The starting design was a 94-residue minibinder that laid its strands, loops and a helix against the largely helical surface of its target, a ParD family antitoxin of a type II toxin-antitoxin system from Cyanophyceae.

Target sequence: MNITLNPKLENLIKQQITSAKYTSINDVIEEALTLLETRNQYYQWVKEIVQKIDIAAQQLYQGEGIDGKTAINQVREHLRETNEWQ

Starting design: MPKIRILAVMDEKGRKPKFPELDEPANVLLVVKAEVEDEDGVKKYMSVPKVEDEDGEVISLAFFRDGEDLRFVARIDDDDPEDVVERAADLVLQ

The predicted pose of the binder on its target:
């Protein structure tokens, strides 16, 4: 793949190389794209949580929810299982 | 008096999102989702992930739903899940 960069982008990359933080243009681009993917994955996780809230609320008002004591006990049991694997 | 209904407890094991409120990605242990109702009957929805940071510290992050987004409310470092949910609800309704 060949990419043509405008002067603004070339200068931004050059600044990173000149700072001695990176040894190549490929390293700058790799880190930048890794950071971008990390941010996009967070926002995808947020979208999933919001969708799960909608589903769970609908289930509650259709009489399929769990009571609060049961839910809290599930949290305690889950945390106990996580700690035991150490 | 605020009214809390826990909607779900989700196992998010294996998820490690980078929360803007933290310096590094954190391992999600679980997420509590709840409906909180104020004295006027207005309902808000909150999401409270419990996470482990890279130093091994376990904290809870309280969010409320605003449309299709989550808005951060507070860090809560209480170990008791019931106390965490109650504190998160109080802060969401402020």
């Amino acid at each position: 793949m060949n990419i043509t960069l405008n002067p603004k982008l070339e200068n931004l990359i050059k600044q990173q190389i000149t700072s001695a933080k990176y040894t190549s243009i490929n390293d700058v681009i790799e880190e930048a794209l890794t950071l971008l993917e990390t941010r996009n994955q967070y926002y995808q996780w947020v979208k999933e949580i919001v969708q799960k809230i909608d589903i769970a609320a609908q289930q509650l008002y259709q009489g399929e929810g769990i009571d609060g004591k049961t839910a809290i006990n599930q949290v305690r049991e889950h945390l106990r299982e996580t700690n035991e694997w150490q | 008096m605020p009214k809390i209904r826990i909607l779900a407890v989700m196992d998010e094991k294996g998820r490690k999102p980078k929360f803007p409120e933290l310096d590094e990605p954190a391992n999600v242990l679980l997420v509590v989702k709840a409906e909180v109702e104020d004295e006027d009957g207005v309902k808000k929805y909150m999401s409270v992930p419990k996470v482990e940071d890279e130093d091994g510290e376990v904290i809870s992050l309280a969010f409320f739903r605003d449309g299709e987004d989550l808005r951060f409310v507070a860090r809560i470092d209480d170990d008791d899940p019931e106390d965490v949910v109650e504190r998160a609800a109080d802060l969401v309704l402020q």

All structures and effects on binding described here were predicted by computation, and none was measured in a laboratory.

On the binder, Pro17, Phe19, Pro20 and Pro49 gathered around the target's aromatic pair, Tyr42 and Trp45. Binder Leu70 covered target Val46, Ile49 and Val50, and binder Leu7 lay against target Ala57 and Leu60. Farther along, the binder's Ile6, Val9, Leu30 and Pro81 met the target helix carrying Ile72 and Val75. Polar contacts included salt bridges to target Glu48, Lys52, Asp54 and Arg76. Each variant was made from the best design so far and compared with it, and all substitutions were in the binder.

The first variant combined V32I and I59F, and it ranked lower than the starting design. Binder Val32 had only grazed target Val75, while binder Ile59 had no consistent partner on the target. The variant could not be placed with confidence, and the sparse original contacts did not explain why.

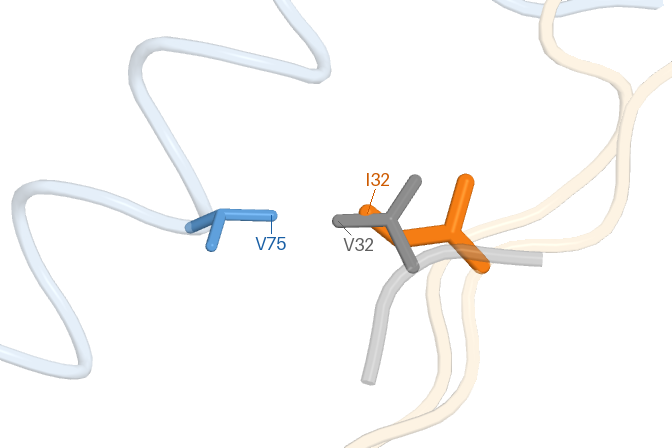
V32I is shown beside target Val75, with the old side chain in gray, the new one in orange and the target in blue. Only one of the repeated predictions is pictured each time, with dashes for its possible hydrogen bonds; some don't hold up in repeat predictions, and the text doesn't count them.

E82D was inferior by the score. Glu82, in the binder's helix, had rested against target Ile72, and with aspartate there was no reliable model of the complex. Since aspartate keeps the charge but is one methylene shorter, reach may have mattered here.

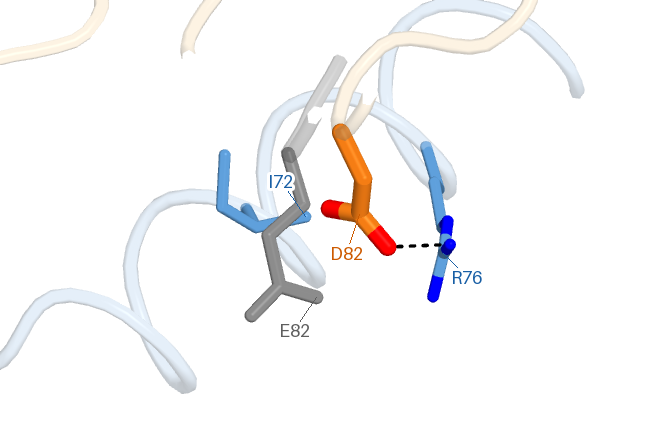
E82D is shown with target Ile72 and Arg76.

Together, D11L, P17I and I59F were favored by the calculation and gave a new best design so far. Binder Ile17, on the second strand, touched both Tyr42 and Trp45 of the target, where proline had reached only the tryptophan. In a binder loop, Leu11 kept the aspartate's contact with target His78, while binder Phe59 formed no lasting contact. Broader nonpolar coverage of the target's rings was a plausible cause, although no one substitution could be credited.

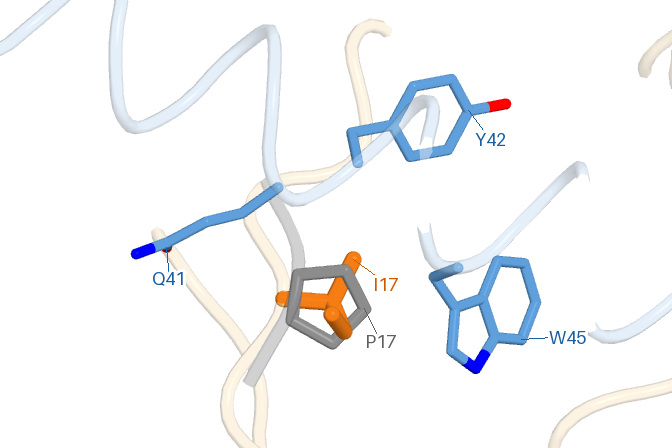
P17I appears with target Gln41, Tyr42 and Trp45.

The variant carrying L7D and E68D ranked far lower. Leu7, on the binder's first strand, had been lying against target Ala56 and Leu60, whereas the binder's loop residue Glu68 only skimmed target Val46 and Val50. No dependable arrangement emerged after the change. Placing a carboxylate against a nonpolar patch, where it would shed water without gaining a partner, seemed the likelier cause.

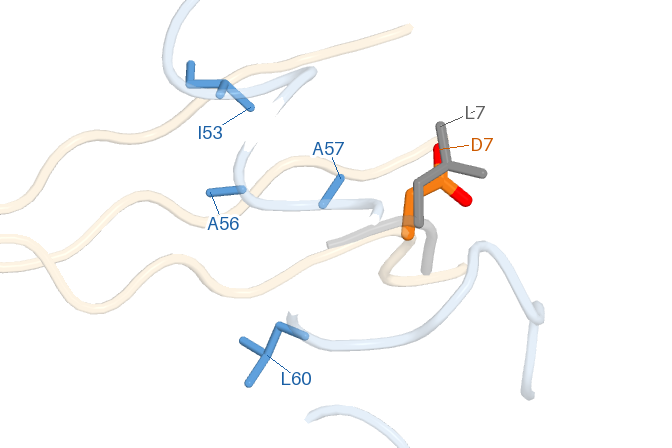
L7D is drawn with target Ile53, Ala56, Ala57 and Leu60.

E12K was expected to help and was carried forward. In the preceding design, the binder's loop residue Glu12 had made a backbone hydrogen bond to target His78. Lysine had no persistent target contact, and binder Leu29 and Leu30 also lost their contacts with that histidine. These losses did not account for the gain, though the charge reversal may have suited a target with an excess of acidic residues.

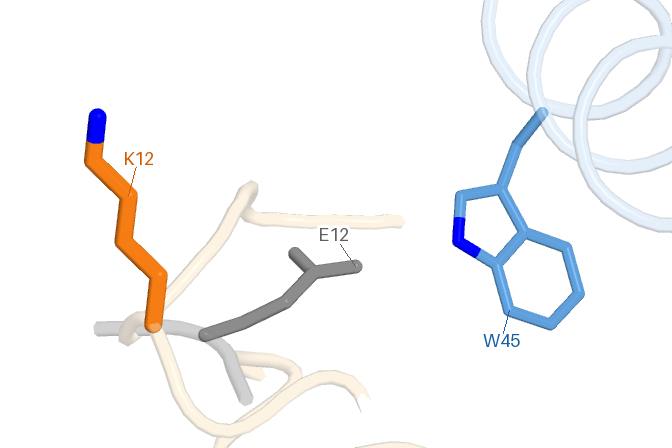
E12K is shown alongside target Trp45.

Pairing L7D with E82L was strongly disfavored by the calculation. Binder Leu7 had again been covering target Ala56 and Leu60, and binder Glu82 by this stage formed a salt bridge with target Arg76. The variant's position on the target was uncertain. It put a charge at a nonpolar contact and removed one from an ion pair, and either change could have been costly.

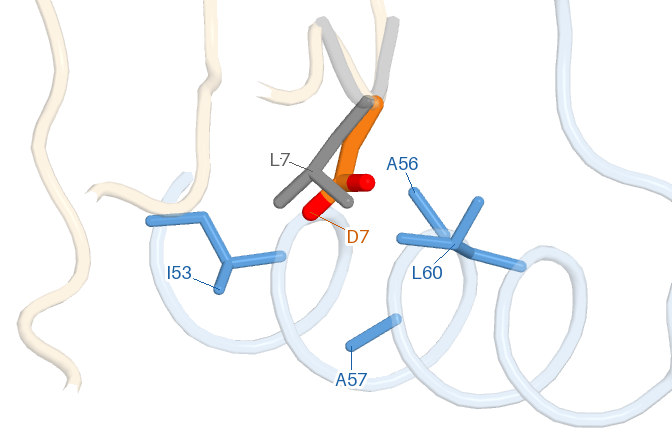
L7D is shown with target Ile53, Ala56, Ala57 and Leu60, with the variant laid onto the earlier design's pose.

P49A ranked below the best design so far. Both proline and alanine at this position on the binder's fourth strand touched target Trp45, so no lost partner explained the result. The proline ring may have offered more surface to the indole, or held the local backbone in a more suitable shape.

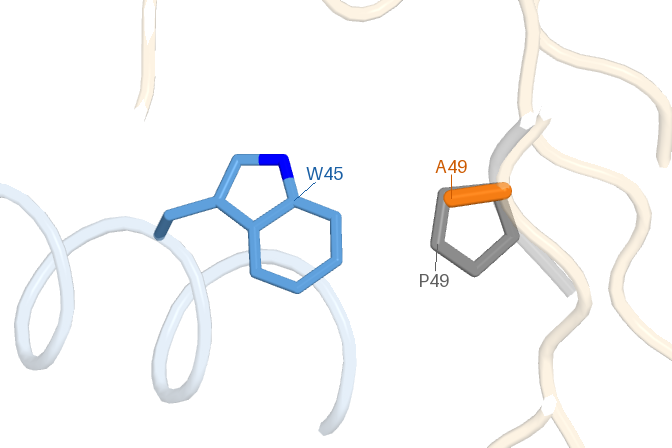
P49A appears next to target Trp45.

E68N left the ranking essentially unchanged and was not retained. Like glutamate, asparagine in this binder loop made only glancing contact with target Val46 and Val50. The negative charge apparently mattered little at this edge of the interface.

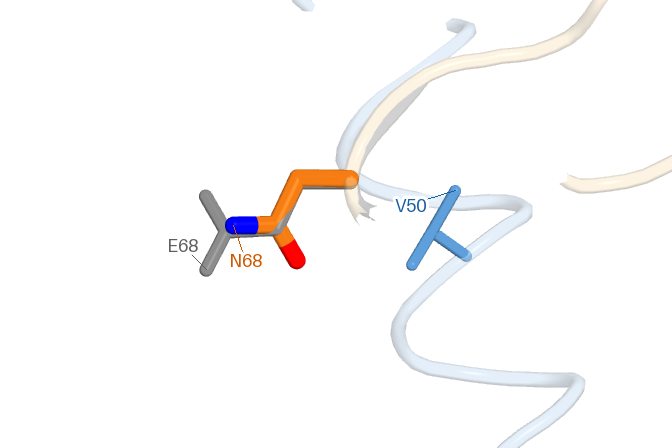
E68N is drawn with target Val50.

The combination of P20G, F63L and E82R was far inferior by the score. Beforehand, the binder's loop residue Pro20 had leaned on target Tyr42, which binder Phe63 also brushed, and binder Glu82 had paired with target Arg76. The new complex was too uncertain for its contacts to be read. Glycine could have loosened the loop, and arginine could have been repelled by target Arg76, but the three effects were not separated.

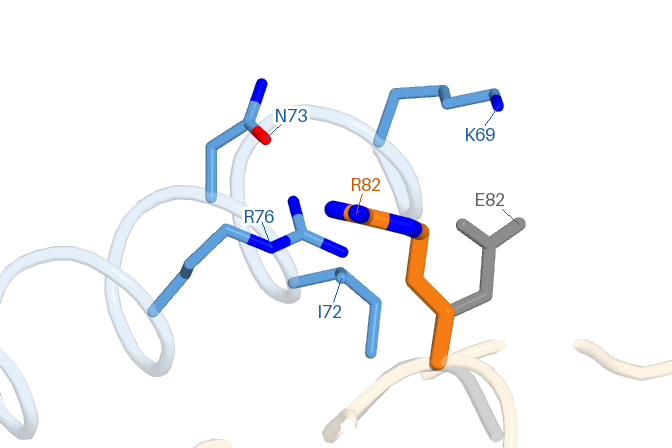
E82R is shown with target Lys69, Ile72, Asn73 and Arg76, with the variant superimposed on the earlier design's pose.

V9I was expected to hurt considerably. Val9, on the binder's first strand, had fitted against target Ala71 and Val75, and the isoleucine variant found no convincing placement. Isoleucine adds only one methylene, so the size of the penalty suggested a tightly filled site with little spare room.

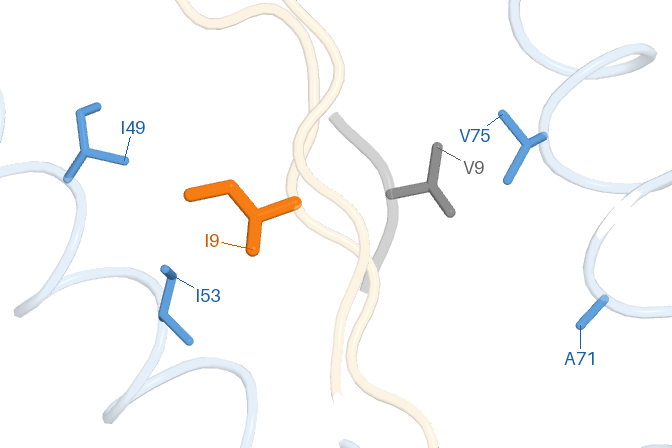
V9I appears among target Ile49, Ile53, Ala71 and Val75.

With L70A, the design ranked much lower. From the binder's sixth strand, Leu70 had spanned target Trp45, Val46, Ile49 and Val50, and after its truncation the complex could not be modelled confidently. Alanine was probably too small to cover this hydrophobic stretch of helix.

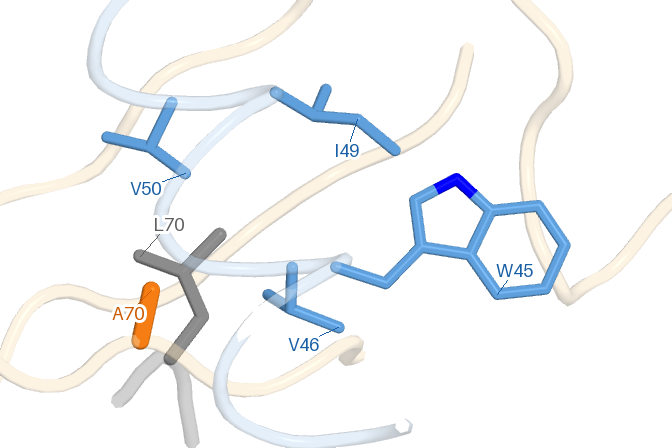
L70A is shown with target Trp45, Val46, Ile49 and Val50.

V32I on its own was superior by the score and was kept. On the binder's third strand, valine's marginal contact with target Val75 became full packing with isoleucine, presumably because the extra carbon closed a gap. The same substitution had ranked lower alongside I59F in the starting design. Because binder Phe59 was present here too, the difference probably arose from the intervening substitutions at binder positions 11, 12 and 17.

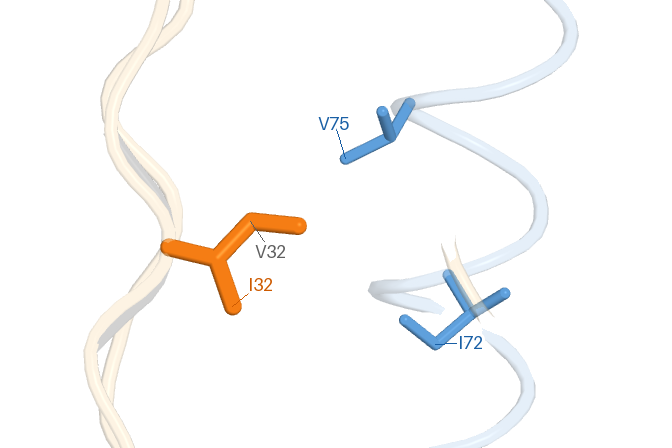
V32I is drawn with target Ile72 and Val75.

The calculation heavily disfavored a variant bearing A8G, L11S and P81Q. Binder Leu11 had contacted target Gln74, Val75 and His78, with a backbone hydrogen bond to the last, but serine scarcely reached the histidine. In the binder's helix, Pro81 had met target Ile72, Val75 and Arg76, of which glutamine kept only Val75. Binder Gly8 lost alanine's faint contacts with target Ala56 and Ile66. The combined loss of nonpolar surface likely outweighed the contacts that binder Met10 and Glu82 gained.

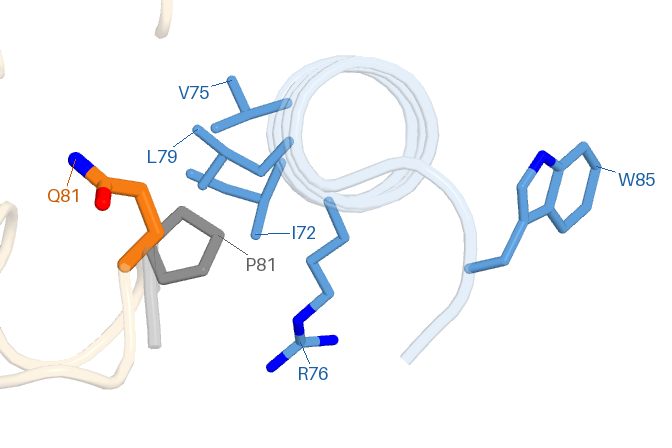
P81Q appears with target Ile72, Val75, Arg76, Leu79 and Trp85.

M10D with R15G ranked higher, and both substitutions were carried forward. On the binder's first strand, Met10 had hardly engaged target Lys52, whereas aspartate formed a salt bridge with it. On the second, Gly15 gave up the arginine's salt bridge to target Glu48. Elsewhere, binder Val31 gained contact with target Ile49, and binder Lys50 settled against target Trp85 and hydrogen-bonded to its backbone, while a few contacts lapsed, including binder Leu11's hydrogen bond. The new ion pair may have contributed, but so may the wider adjustment, and neither substitution was tested alone.

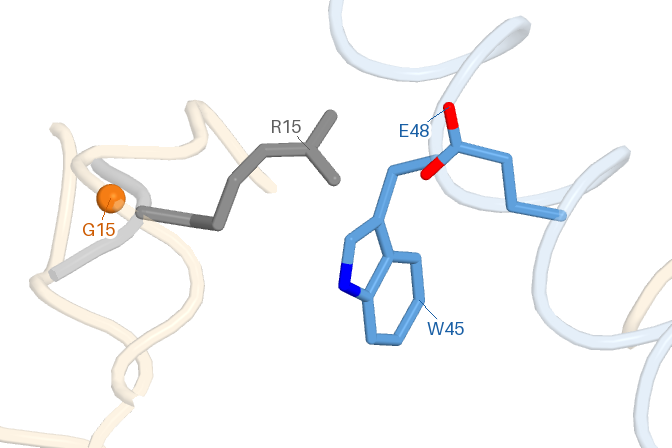
R15G is shown with target Trp45 and Glu48.

F19Y was disfavored relative to the best design so far. The binder's loop residue Phe19 had touched both Tyr42 and Trp45 of the target, while tyrosine retained only Tyr42. Binder Pro20 also lost target Tyr42, and binder Val58 lost a backbone hydrogen bond to target Gln86, although binder Phe63 and Asp79 picked up contacts. The added hydroxyl may have shifted the ring out of a nonpolar niche.

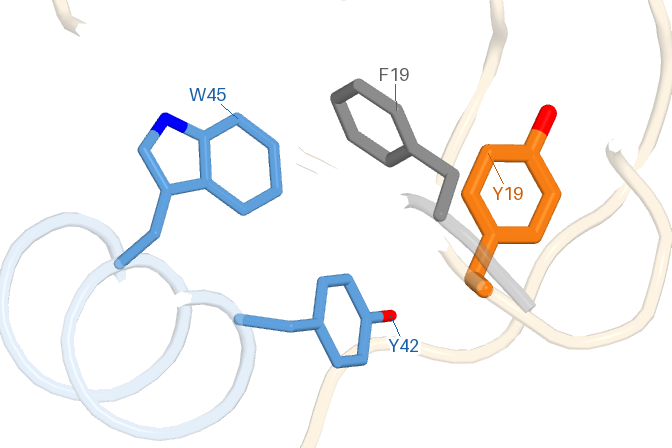
F19Y is drawn beside target Tyr42 and Trp45.

A variant combining Y45F, D80P and P81I proved markedly inferior by the score. Proline at binder loop position 80 removed the aspartate's salt bridge to target Arg76. Binder Ile81 touched only target Val75, where proline had also met Ile72, Arg76 and Leu79, and the salt bridge from binder Lys13 to target Glu84 disappeared. On the binder's fourth strand, Phe45 kept target Ile53 and added Ala57. The losses thus pointed toward the start of the binder's helix, without isolating either substitution there.

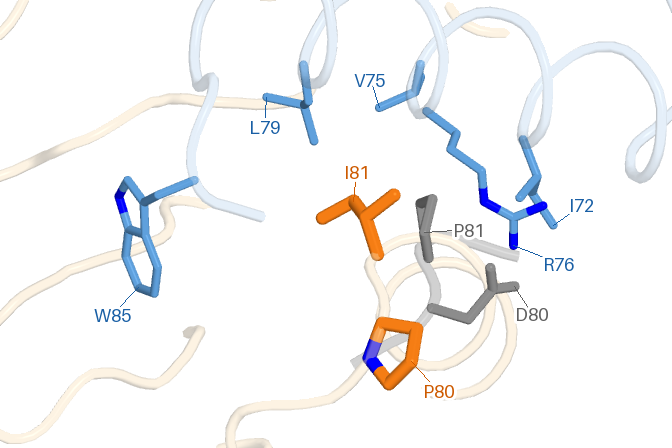
P81I and D80P appear with target Ile72, Val75, Arg76, Leu79 and Trp85.

The best design overall carried M10D, D11L, E12K, R15G, P17I, V32I and I59F. It ranked far higher than the starting design, and its interface was predicted with confidence.

Final design: MPKIRILAVDLKKGGKIKFPELDEPANVLLVIKAEVEDEDGVKKYMSVPKVEDEDGEVFSLAFFRDGEDLRFVARIDDDDPEDVVERAADLVLQ

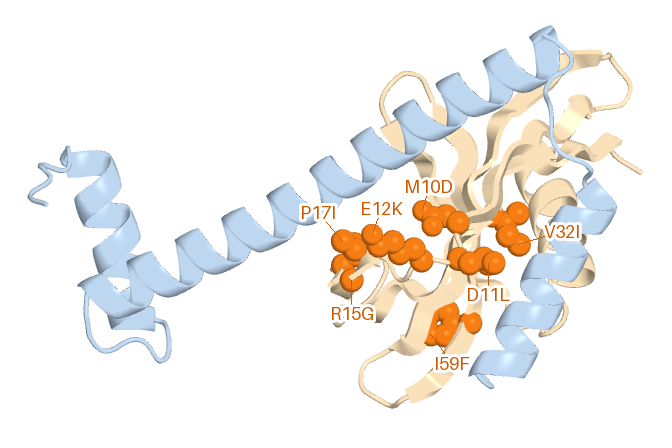
The whole final complex is shown with the target in pale blue, the binder in pale orange and the side chains that differ from the start as orange spheres.

Taken together, the predictions favored a binder that covered the target's hydrophobic helical surfaces with closely sized nonpolar side chains. Binder Ile17, Phe19, Pro20 and Pro49 surrounded target Tyr42 and Trp45. Leucine suited binder position 70, against target Trp45, Val46 and Ile49, and binder position 7, against target Ala56 and Leu60. Around target Val75, the preferred binder set was Val9, Leu11, Ile32 and Pro81. Complementary charges accompanied this packing, with binder Asp10 facing target Lys52, binder Lys13 facing target Glu84, and binder Asp80 and Glu82 facing target Arg76.

Single substitutions in the binder argued against enlarging Val9, trimming Leu70 or Pro49 to alanine, adding a hydroxyl to Phe19 and shortening Glu82. Combined substitutions argued, less directly, against a negative charge at position 7, a small polar residue at position 11, replacement of Pro81 and removal of the acids facing target Arg76. Size had to be judged site by site, since the same change from valine to isoleucine was expected to hurt greatly at binder position 9 and, in a suitable background, to help at position 32.